# Designing an antibody against IspD

An isoleucine flanked by a lysine and a tyrosine sits in a surface loop of 2-C-methyl-D-erythritol 4-phosphate cytidylyltransferase (IspD) from Wigglesworthia glossinidia brevipalpis. This enzyme is the target, and the binder is an antibody Fv modelled against that loop and its surroundings. Every structure and binding effect here is computed, not measured.

Target sequence: MINHPEIIVIFPAAGIGKRMGYKYPKQYIKIKNKTILEHSISLFIDKIYVKKILIAINKKDYWFNKLSILKNKKINIVIGGKSRTESVISALKFVSKVDWVLVHDAVRPCLHKNDLNKLLKVINISPFGAILAAPIYDTVKKSYGNFISHTIKRNKLWRALTPQLFNLKILINCLKIITSKGEIITDESSALEKCGYKLNLVHGRSDNIKITYPEDLNFANFFINNIKE

Starting antibody: VH: QVQLVQSGAEVKKPGSSVKVSCKASGGTFSDYAMHWVRQAPGQGLEWIGYIIPIFGTAEYNQKFKDKATITADESTNTAYMELSSLRSEDTAVYYCAREGYESEGYLFDYWGQGTLVTVSS VL: DIQMTQSPSTLSASVGDRVTITCSASSSISDMHWYQQKPGKAPKLLIYAASSLESGVPARFSGSGSGTEFTLTISSLQPDDFATYYCQQYNSYPYTFGQGTKVEVK

Structure prediction before any mutation:
Amino acid sequence: MINHPEIIVIFPAAGIGKRMGYKYPKQYIKIKNKTILEHSISLFIDKIYVKKILIAINKKDYWFNKLSILKNKKINIVIGGKSRTESVISALKFVSKVDWVLVHDAVRPCLHKNDLNKLLKVINISPFGAILAAPIYDTVKKSYGNFISHTIKRNKLWRALTPQLFNLKILINCLKIITSKGEIITDESSALEKCGYKLNLVHGRSDNIKITYPEDLNFANFFINNIKE
Amino acid sequence: QVQLVQSGAEVKKPGSSVKVSCKASGGTFSDYAMHWVRQAPGQGLEWIGYIIPIFGTAEYNQKFKDKATITADESTNTAYMELSSLRSEDTAVYYCAREGYESEGYLFDYWGQGTLVTVSS
Amino acid sequence: DIQMTQSPSTLSASVGDRVTITCSASSSISDMHWYQQKPGKAPKLLIYAASSLESGVPARFSGSGSGTEFTLTISSLQPDDFATYYCQQYNSYPYTFGQGTKVEVK
Repeated sequence: MINHPEIIVIFPAAGIGKRMGYKYPKQYIKIKNKTILEHSISLFIDKIYVKKILIAINKKDYWFNKLSILKNKKINIVIGGKSRTESVISALKFVSKVDWVLVHDAVRPCLHKNDLNKLLKVINISPFGAILAAPIYDTVKKSYGNFISHTIKRNKLWRALTPQLFNLKILINCLKIITSKGEIITDESSALEKCGYKLNLVHGRSDNIKITYPEDLNFANFFINNIKE
Repeated sequence: QVQLVQSGAEVKKPGSSVKVSCKASGGTFSDYAMHWVRQAPGQGLEWIGYIIPIFGTAEYNQKFKDKATITADESTNTAYMELSSLRSEDTAVYYCAREGYESEGYLFDYWGQGTLVTVSS
Repeated sequence: DIQMTQSPSTLSASVGDRVTITCSASSSISDMHWYQQKPGKAPKLLIYAASSLESGVPARFSGSGSGTEFTLTISSLQPDDFATYYCQQYNSYPYTFGQGTKVEVK
């Protein structure tokens, strides 16, 4: 009988067809001889409390099978869906015997260990979960078309990061509700919000970037060096 | 380089208690399991239990659940094991060992130098 | 609990000998480790996951086996290899060790 939390980590990585200016899916671009995906997984792989890592890939993914991490016993592949939500739901079908799930972006290779640890401590104080988030430093504008509508007061505004930590049963139920309504979400935490659950906000580092544009590769290369320290 | 440094040897009377410390440096402490293993004089190795510091929960070999209490202090990167109701049979070297993971499985990658606890009347 | 039984308990050998130590598990396990221990020192990991060599361990050490039977082999014994060797199962708590095999000078 195990007294500590056991956690399953889900990586939605099925988004091949919507990448900008690319030769192959951006999660397979290499930095320092490892793919972005491998970098994003690496912090979780050696933790005793991580029972399993589920990677939701596209059914036509021809690159994952070449990765050496496939030999690791914790790595499990599932076929994702047409959306992030469908991919997470597909992975959740293979989750059992744990109370907690982490969801992490396949293209966030710069997560620091201390941020992950701060997030996981929420298990001791919350029945629901938490997200990593960073404050917004730039002025935020709302648009209509190509025009500025107005400035949004950035006080108390945060960028949602990943990993995001969820109670398993609550996440499953909330995702079921939002999909039955046909709603589109950009992260899993918004599903719990829409169901009325209070999630903790955990202050994470701003260098936990999501690789979105080509120039982010230079930043990621620099930031990954800092993680090793 | 991860290094585990344990507290010094102890001589105790039967019925007393002892608290052994294991301080980690050169790596992270909070997110790895810290195990305790004992070795009686001239004998083999025996697993006692572990703690994962970020969760604060300990797991025990059933044999030791009433003997040992394992705790951790993240602020000092130190794990502790307290042994209660000491008997002469508890005389042993007590090791801390950090559990790590390589691509093929879990292992004890770093060990403390050991702490001799001697229980004698 | 899974019991680990080592054979032999003591082995006398000379430098250059091929040394073989066996470890039997009381039920099928997927992985186990081998440790070396010298007097007054903590155990040192040699082989993990039955056959994978730990960093910095000489290539003369090798491990094999699966299921219930495992073997540690030293292909050509060196002076530094006189020590006690332990197997350890990793399959389930409580973790258990073999009773040890002392390799000593013949």

H: and L: mark the antibody's heavy and light chains, and target residues carry no prefix. Numbering is sequential along each chain. Each design mutates the running best, initially the starting antibody.

## H:methionine 34 to isoleucine, H:threonine 57 to isoleucine

In CDR-H1, H:Met34 has no stable target contact, while H:Thr57 in CDR-H2 grazes Asn3 and His4. What do isoleucines do here?

Prediction: The design ranks about level with the start and is set aside. H:Ile57 rests against Asn3 and His4, and H:Glu59 against His4, but the added packing brings no net gain.

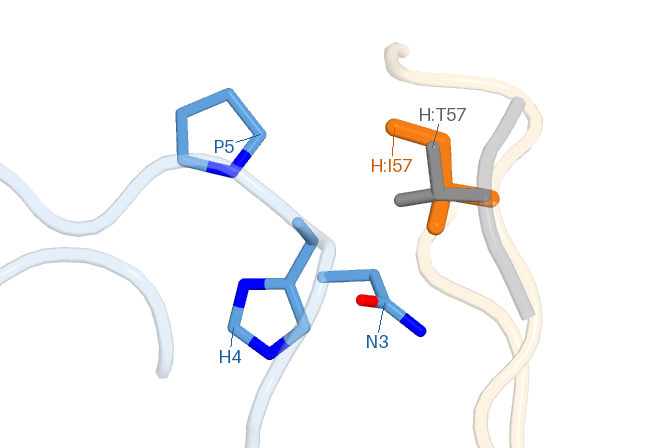
H:threonine 57 to isoleucine beside Asn3, His4 and Pro5, with the old side chain gray, the new one orange and target residues blue. Throughout, dashed lines are the polar contacts of just the one model drawn; the text counts only contacts that most of the models share.

## L:isoleucine 29 to valine, L:aspartate 31 to tyrosine, L:alanine 49 to aspartate

None of these CDR-L1 and CDR-L2 residues consistently touches the target. Does changing them matter?

Prediction: The design ranks worse and is dropped. Its placement on the target is uncertain, so contacts cannot explain the loss.

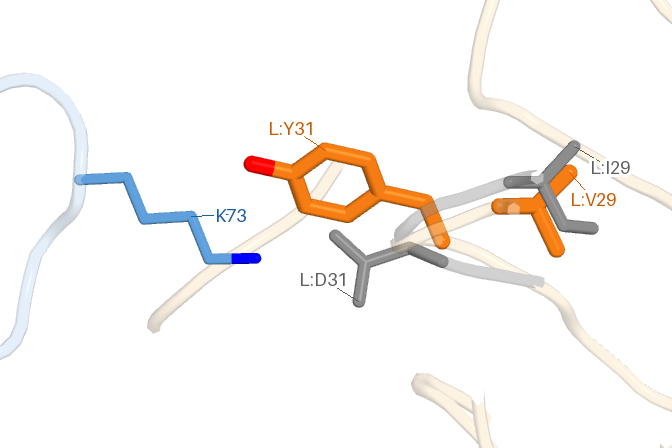
L:aspartate 31 to tyrosine and L:isoleucine 29 to valine, with Lys73.

## H:glutamate 99 to leucine

H:Glu99 in CDR-H3 lies against Ile48, the loop isoleucine. How does a hydrophobic replacement fare?

Prediction: The ranking hardly moves, and the start remains the running best. Leucine also meets Ile48. H:Tyr106 gains a hydrogen bond to the Lys47 backbone while H:Glu59 loses one to Asn3, possibly an even trade.

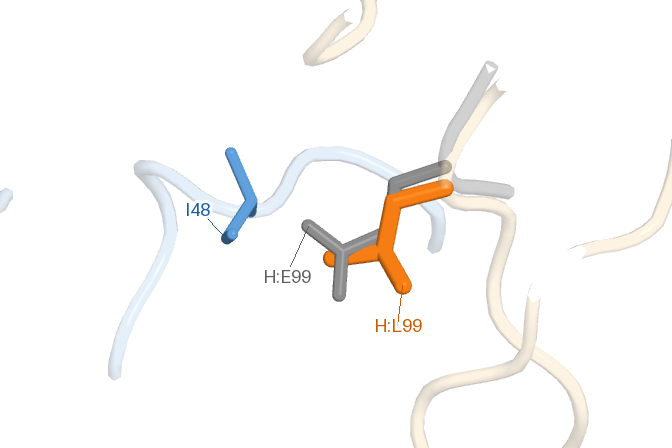
H:glutamate 99 to leucine beside Ile48.

## H:threonine 57 to isoleucine, H:glycine 105 to glutamate

H:Thr57 brushes Asn3 and His4, and H:Gly105 in CDR-H3 has no regular partner. What happens when both change?

Prediction: This pair ranks better and becomes the running best. H:Ile57 again packs against Asn3 and His4, H:Glu104 meets Asn72, and H:Tyr106 hydrogen-bonds to the Lys47 backbone. H:Glu105 makes no lasting contact, but since the earlier H:Ile57 design was neutral, it may help by repositioning its loop.

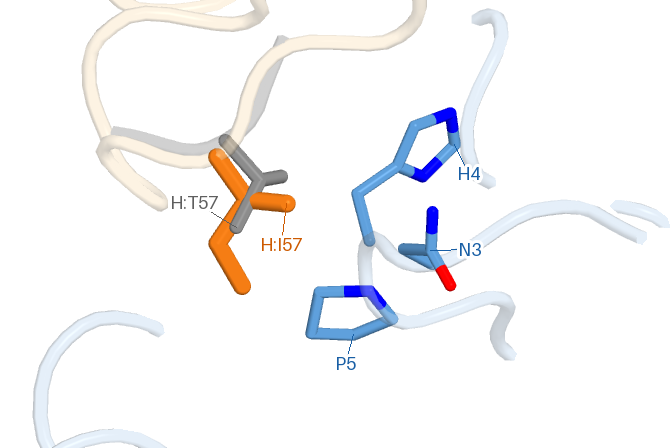
H:threonine 57 to isoleucine, with Asn3, His4 and Pro5.

## H:isoleucine 57 to threonine, H:glycine 100 to arginine, H:glutamate 105 to glycine

Of these, only H:Ile57 engages the target, at Asn3 and His4. What comes of reverting the adopted pair while adding a CDR-H3 arginine?

Prediction: The design scores below the running best and is discarded. H:Arg100 only skims Asp46 and Ile48. Despite new backbone hydrogen bonds, reduced packing at H:57 and lost CDR-H3 contacts with Ile45 and Asn72 may explain the decline.

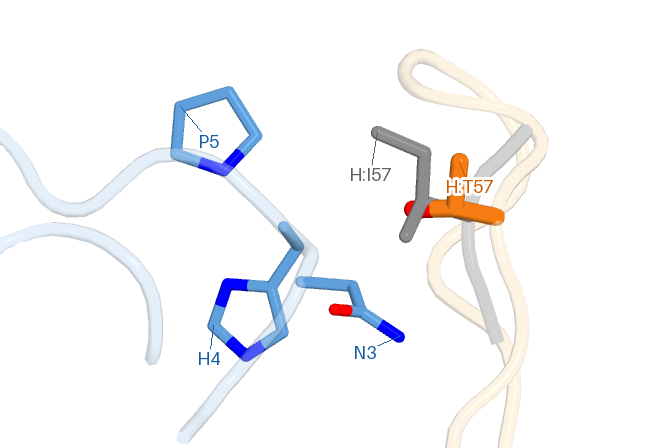
H:isoleucine 57 to threonine beside Asn3, His4 and Pro5.

## H:isoleucine 54 to leucine, H:glutamate 102 to threonine, H:serine 103 to glycine, H:glutamate 104 to serine

H:Ile54 in CDR-H2 nestles against Tyr49, Asn117, Leu120 and Lys121. Of the CDR-H3 trio, only H:Glu104 has a partner, Asn72. How do an isomer swap and smaller loop residues perform?

Prediction: They are predicted to strengthen binding slightly and are kept. H:Leu54 retains the same neighbours, while H:Ser104 just reaches Asn72 and Lys73. These contacts leave the gain unexplained.

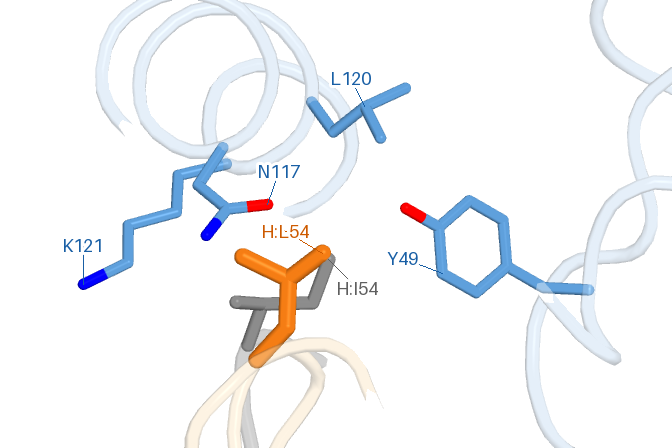
H:isoleucine 54 to leucine among Tyr49, Asn117, Leu120 and Lys121.

## H:leucine 54 to isoleucine, H:isoleucine 57 to tyrosine, H:threonine 102 to glutamate

H:Leu54 occupies the patch around Tyr49, H:Ile57 meets Asn3 and His4, and H:Thr102 has no settled contact. What does an aromatic ring do alongside two reversions?

Prediction: The design ranks worse, so the running best stands. H:Tyr57 additionally reaches Pro5, but H:Ile52 loses its packing with Tyr49, as does H:Glu59 with His4. The ring may displace its neighbours, though the reversions could also be responsible.

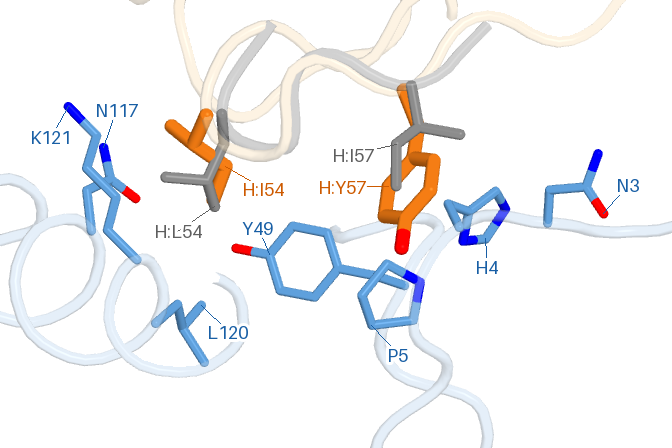
H:leucine 54 to isoleucine and H:isoleucine 57 to tyrosine, with Asn3, His4, Pro5, Tyr49 and Leu120.

## H:glutamate 99 to glutamine, H:serine 104 to aspartate

H:Glu99 leans on Ile48, and H:Ser104 grazes Asn72 and Lys73. What if the negative charge moves along CDR-H3?

Prediction: The design scores slightly above the running best and replaces it. H:Gln99 stays against Ile48, and H:Asp104 hydrogen-bonds to Asn72. Either that bond or removing charge beside a hydrophobic residue could help.

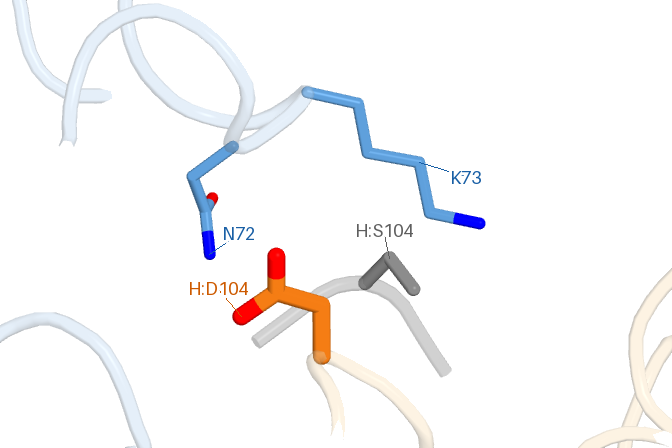
H:serine 104 to aspartate beside Asn72 and Lys73.

## H:isoleucine 57 to tyrosine, H:tyrosine 101 to isoleucine

H:Ile57 contacts Asn3 and His4. In CDR-H3, H:Tyr101 lies against Ile45 and Asp46 and hydrogen-bonds to Asn72. What follows from exchanging their side chains?

Prediction: Binding is predicted to weaken greatly, and the exchange is rejected. No reliable pose emerges. Isoleucine lacks the ring and hydroxyl of H:Tyr101, a plausible cost, but H:Tyr57 also featured in an earlier loss.

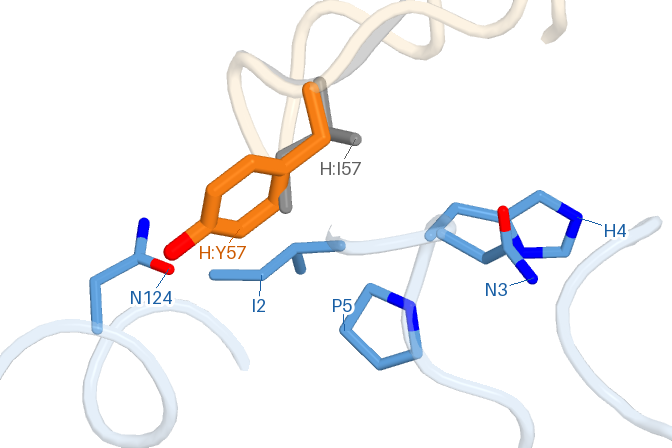
H:isoleucine 57 to tyrosine, with Ile2, Asn3, His4, Pro5 and Asn124.

## H:threonine 28 to proline, H:aspartate 104 to serine, L:tyrosine 90 to histidine

H:Thr28 in CDR-H1 touches Lys113, H:Asp104 bonds to Asn72, and L:Tyr90 in CDR-L3 has no consistent partner. How does this combination compare?

Prediction: It ranks slightly better and is carried forward. H:Pro28 still touches Lys113, while H:Ser104 packs against Lys73 and hydrogen-bonds to its backbone. H:Ala33 and H:Tyr50 close on Ile48, and H:Tyr101 on Lys74, suggesting a snugger fit that cannot be credited to one mutation.

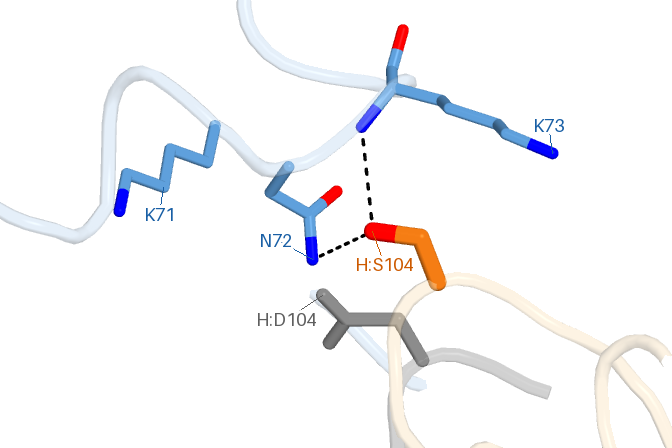
H:aspartate 104 to serine, with Lys71, Asn72 and Lys73.

## H:proline 28 to threonine, H:leucine 107 to tyrosine

H:Pro28 rests on Lys113, whereas H:Leu107 in CDR-H3 lacks a stable contact. What is the effect of restoring threonine and adding a ring?

Prediction: The design is predicted to bind more weakly and is not kept. H:Thr28 retains Lys113, and H:Tyr107 finds no partner. The H:Gly103 backbone gains a hydrogen bond to Asn72 as H:Ser104 loses its bond to Lys73, so the ring may shift CDR-H3.

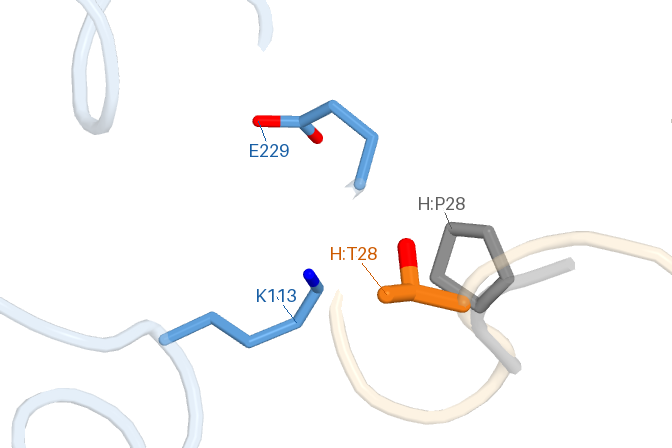
H:proline 28 to threonine, with Lys113 and Glu229.

## H:aspartate 31 to glutamate, H:phenylalanine 55 to tyrosine, H:glutamate 59 to glutamine, H:tyrosine 101 to valine

H:Asp31 in CDR-H1 forms salt bridges with Lys47 and Lys113. In CDR-H2, H:Phe55 covers Pro5, Tyr49 and Leu120, and H:Glu59 touches Ile2 and hydrogen-bonds to Asn3 and His4. H:Tyr101 spans Ile45, Asp46, Asn72 and Lys74. How does the interface respond?

Prediction: The design scores far below the running best and is dropped. Without a dependable pose the cause is unclear, though altering established contacts in every heavy-chain CDR probably disturbs the fit.

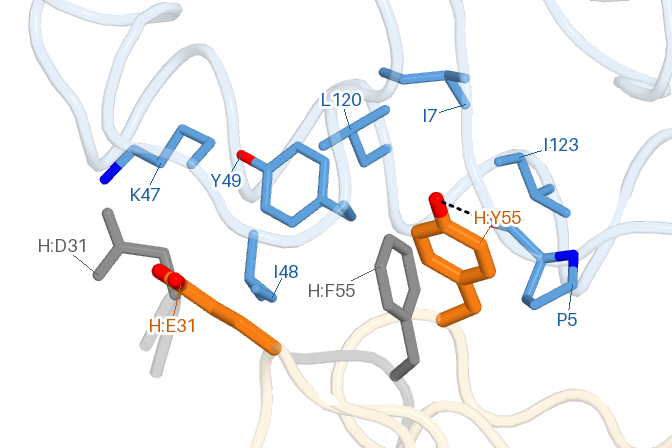
H:phenylalanine 55 to tyrosine and H:aspartate 31 to glutamate, with Pro5, Lys47, Tyr49 and Leu120.

## H:proline 28 to threonine, H:glycine 100 to serine, H:threonine 102 to arginine, H:glutamate 105 to threonine, L:serine 30 to aspartate

H:Pro28 touches Lys113, H:Glu105 now forms a salt bridge with Lys73, and the others have no firm contacts. What does redistributing charge do?

Prediction: Ranking slightly better, this becomes the running best. L:Asp30 in CDR-L1 takes over the Lys73 salt bridge, and H:Thr28 hydrogen-bonds to Lys113. The new CDR-H3 residues make no persistent contacts, so these lysine pairings may underlie the gain, although neither is tested alone.

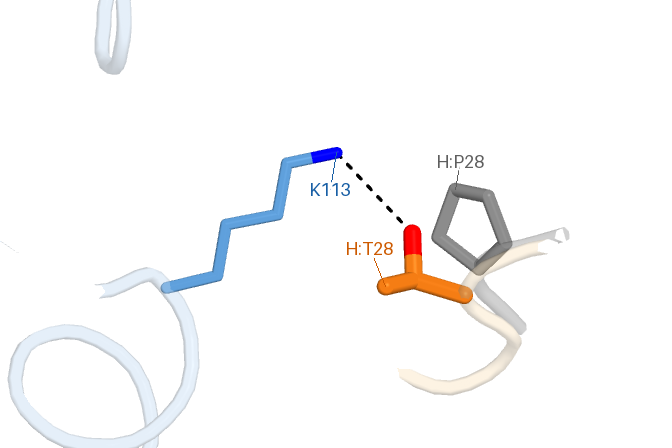
H:proline 28 to threonine beside Lys113.

## H:aspartate 31 to tryptophan, H:isoleucine 52 to methionine

H:Asp31 pairs with Lys47, and H:Ile52 in CDR-H2 sits among His4, Ile48 and Tyr49. How do longer side chains fare?

Prediction: The design ranks far worse and is discarded, with no trustworthy pose. Tryptophan cannot form the salt bridge, and flexible methionine may fit less well than branched isoleucine. Either could contribute.

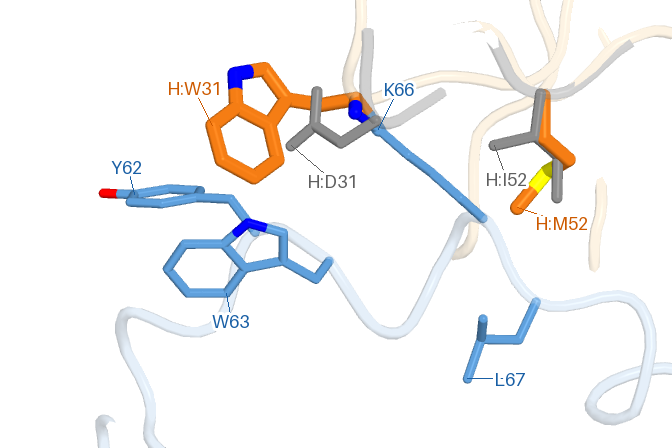
H:aspartate 31 to tryptophan and H:isoleucine 52 to methionine, with Tyr62, Trp63, Lys66 and Leu67, the old binder overlaid on the new pose.

## H:phenylalanine 55 to tyrosine, H:tyrosine 106 to glutamine

H:Phe55 contacts Pro5, Tyr49 and Leu120. H:Tyr106 covers Ile48 and hydrogen-bonds to Lys74 and the Lys47 backbone. What does greater polarity bring?

Prediction: The design is predicted to bind far more weakly and is rejected. Its pose is uncertain, but placing a hydroxyl in a hydrophobic patch or removing the ring from Ile48 could be costly.

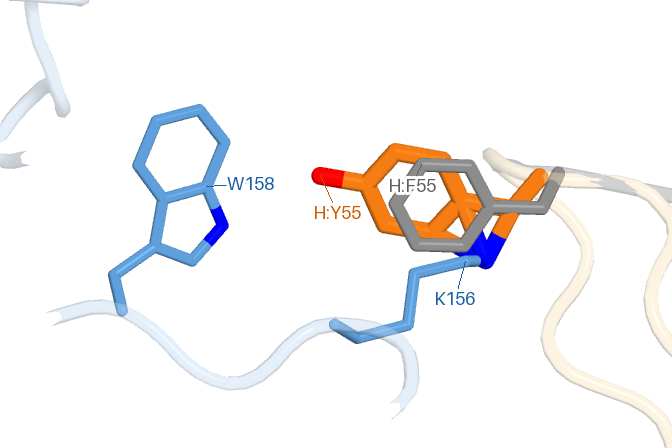
H:phenylalanine 55 to tyrosine, with Lys156 and Trp158, the old binder overlaid on the new pose.

## The final design and what the target wants

The overall best is the design that introduces L:Asp30, and it ranks far better than the start. It also carries H:Leu54, H:Ile57, H:Gln99, H:Ser100, H:Arg102, H:Gly103, H:Ser104, H:Thr105 and L:His90, and its interface is confidently predicted.

Final antibody: VH: QVQLVQSGAEVKKPGSSVKVSCKASGGTFSDYAMHWVRQAPGQGLEWIGYIIPLFGIAEYNQKFKDKATITADESTNTAYMELSSLRSEDTAVYYCARQSYRGSTYLFDYWGQGTLVTVSS VL: DIQMTQSPSTLSASVGDRVTITCSASSSIDDMHWYQQKPGKAPKLLIYAASSLESGVPARFSGSGSGTEFTLTISSLQPDDFATYYCQQHNSYPYTFGQGTKVEVK

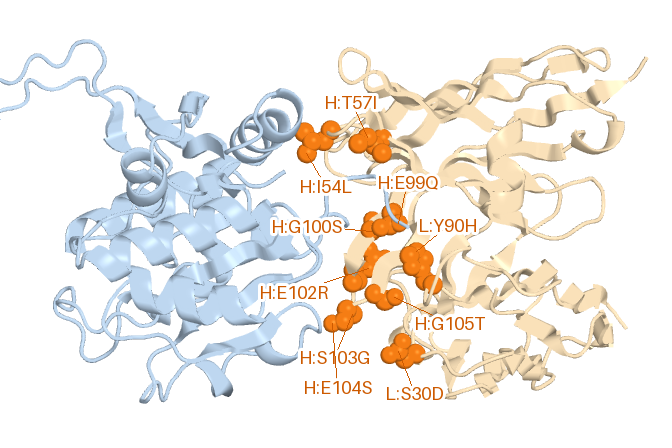
The final complex, with the target pale blue, the binder pale orange and side chains that differ from the start as orange spheres.

The predictions favor a hydrophobic and aromatic centre: H:Tyr50, H:Ile52 and H:Tyr106 around Ile48, H:Leu54 and H:Phe55 against Tyr49 and Leu120, and H:Tyr101 reaching from Ile45 to Asn72. At the target's N-terminus, H:Ile57 supplies packing and H:Glu59 hydrogen bonds.

Around that centre, they favor acids facing lysines: H:Asp31 at Lys47, framework H:Glu74 at Lys121, and L:Asp30 at Lys73. Small hydroxyl-bearing residues fit the edges, with H:Thr28 at Lys113 and H:Ser104 at Lys73, while H:99 tolerates varied chemistry.

They argue against removing the rings at H:101 or H:106, placing tyrosine at H:55 or H:57, and replacing H:Asp31 or H:Ile52, though each warning rests on mutations made in combination.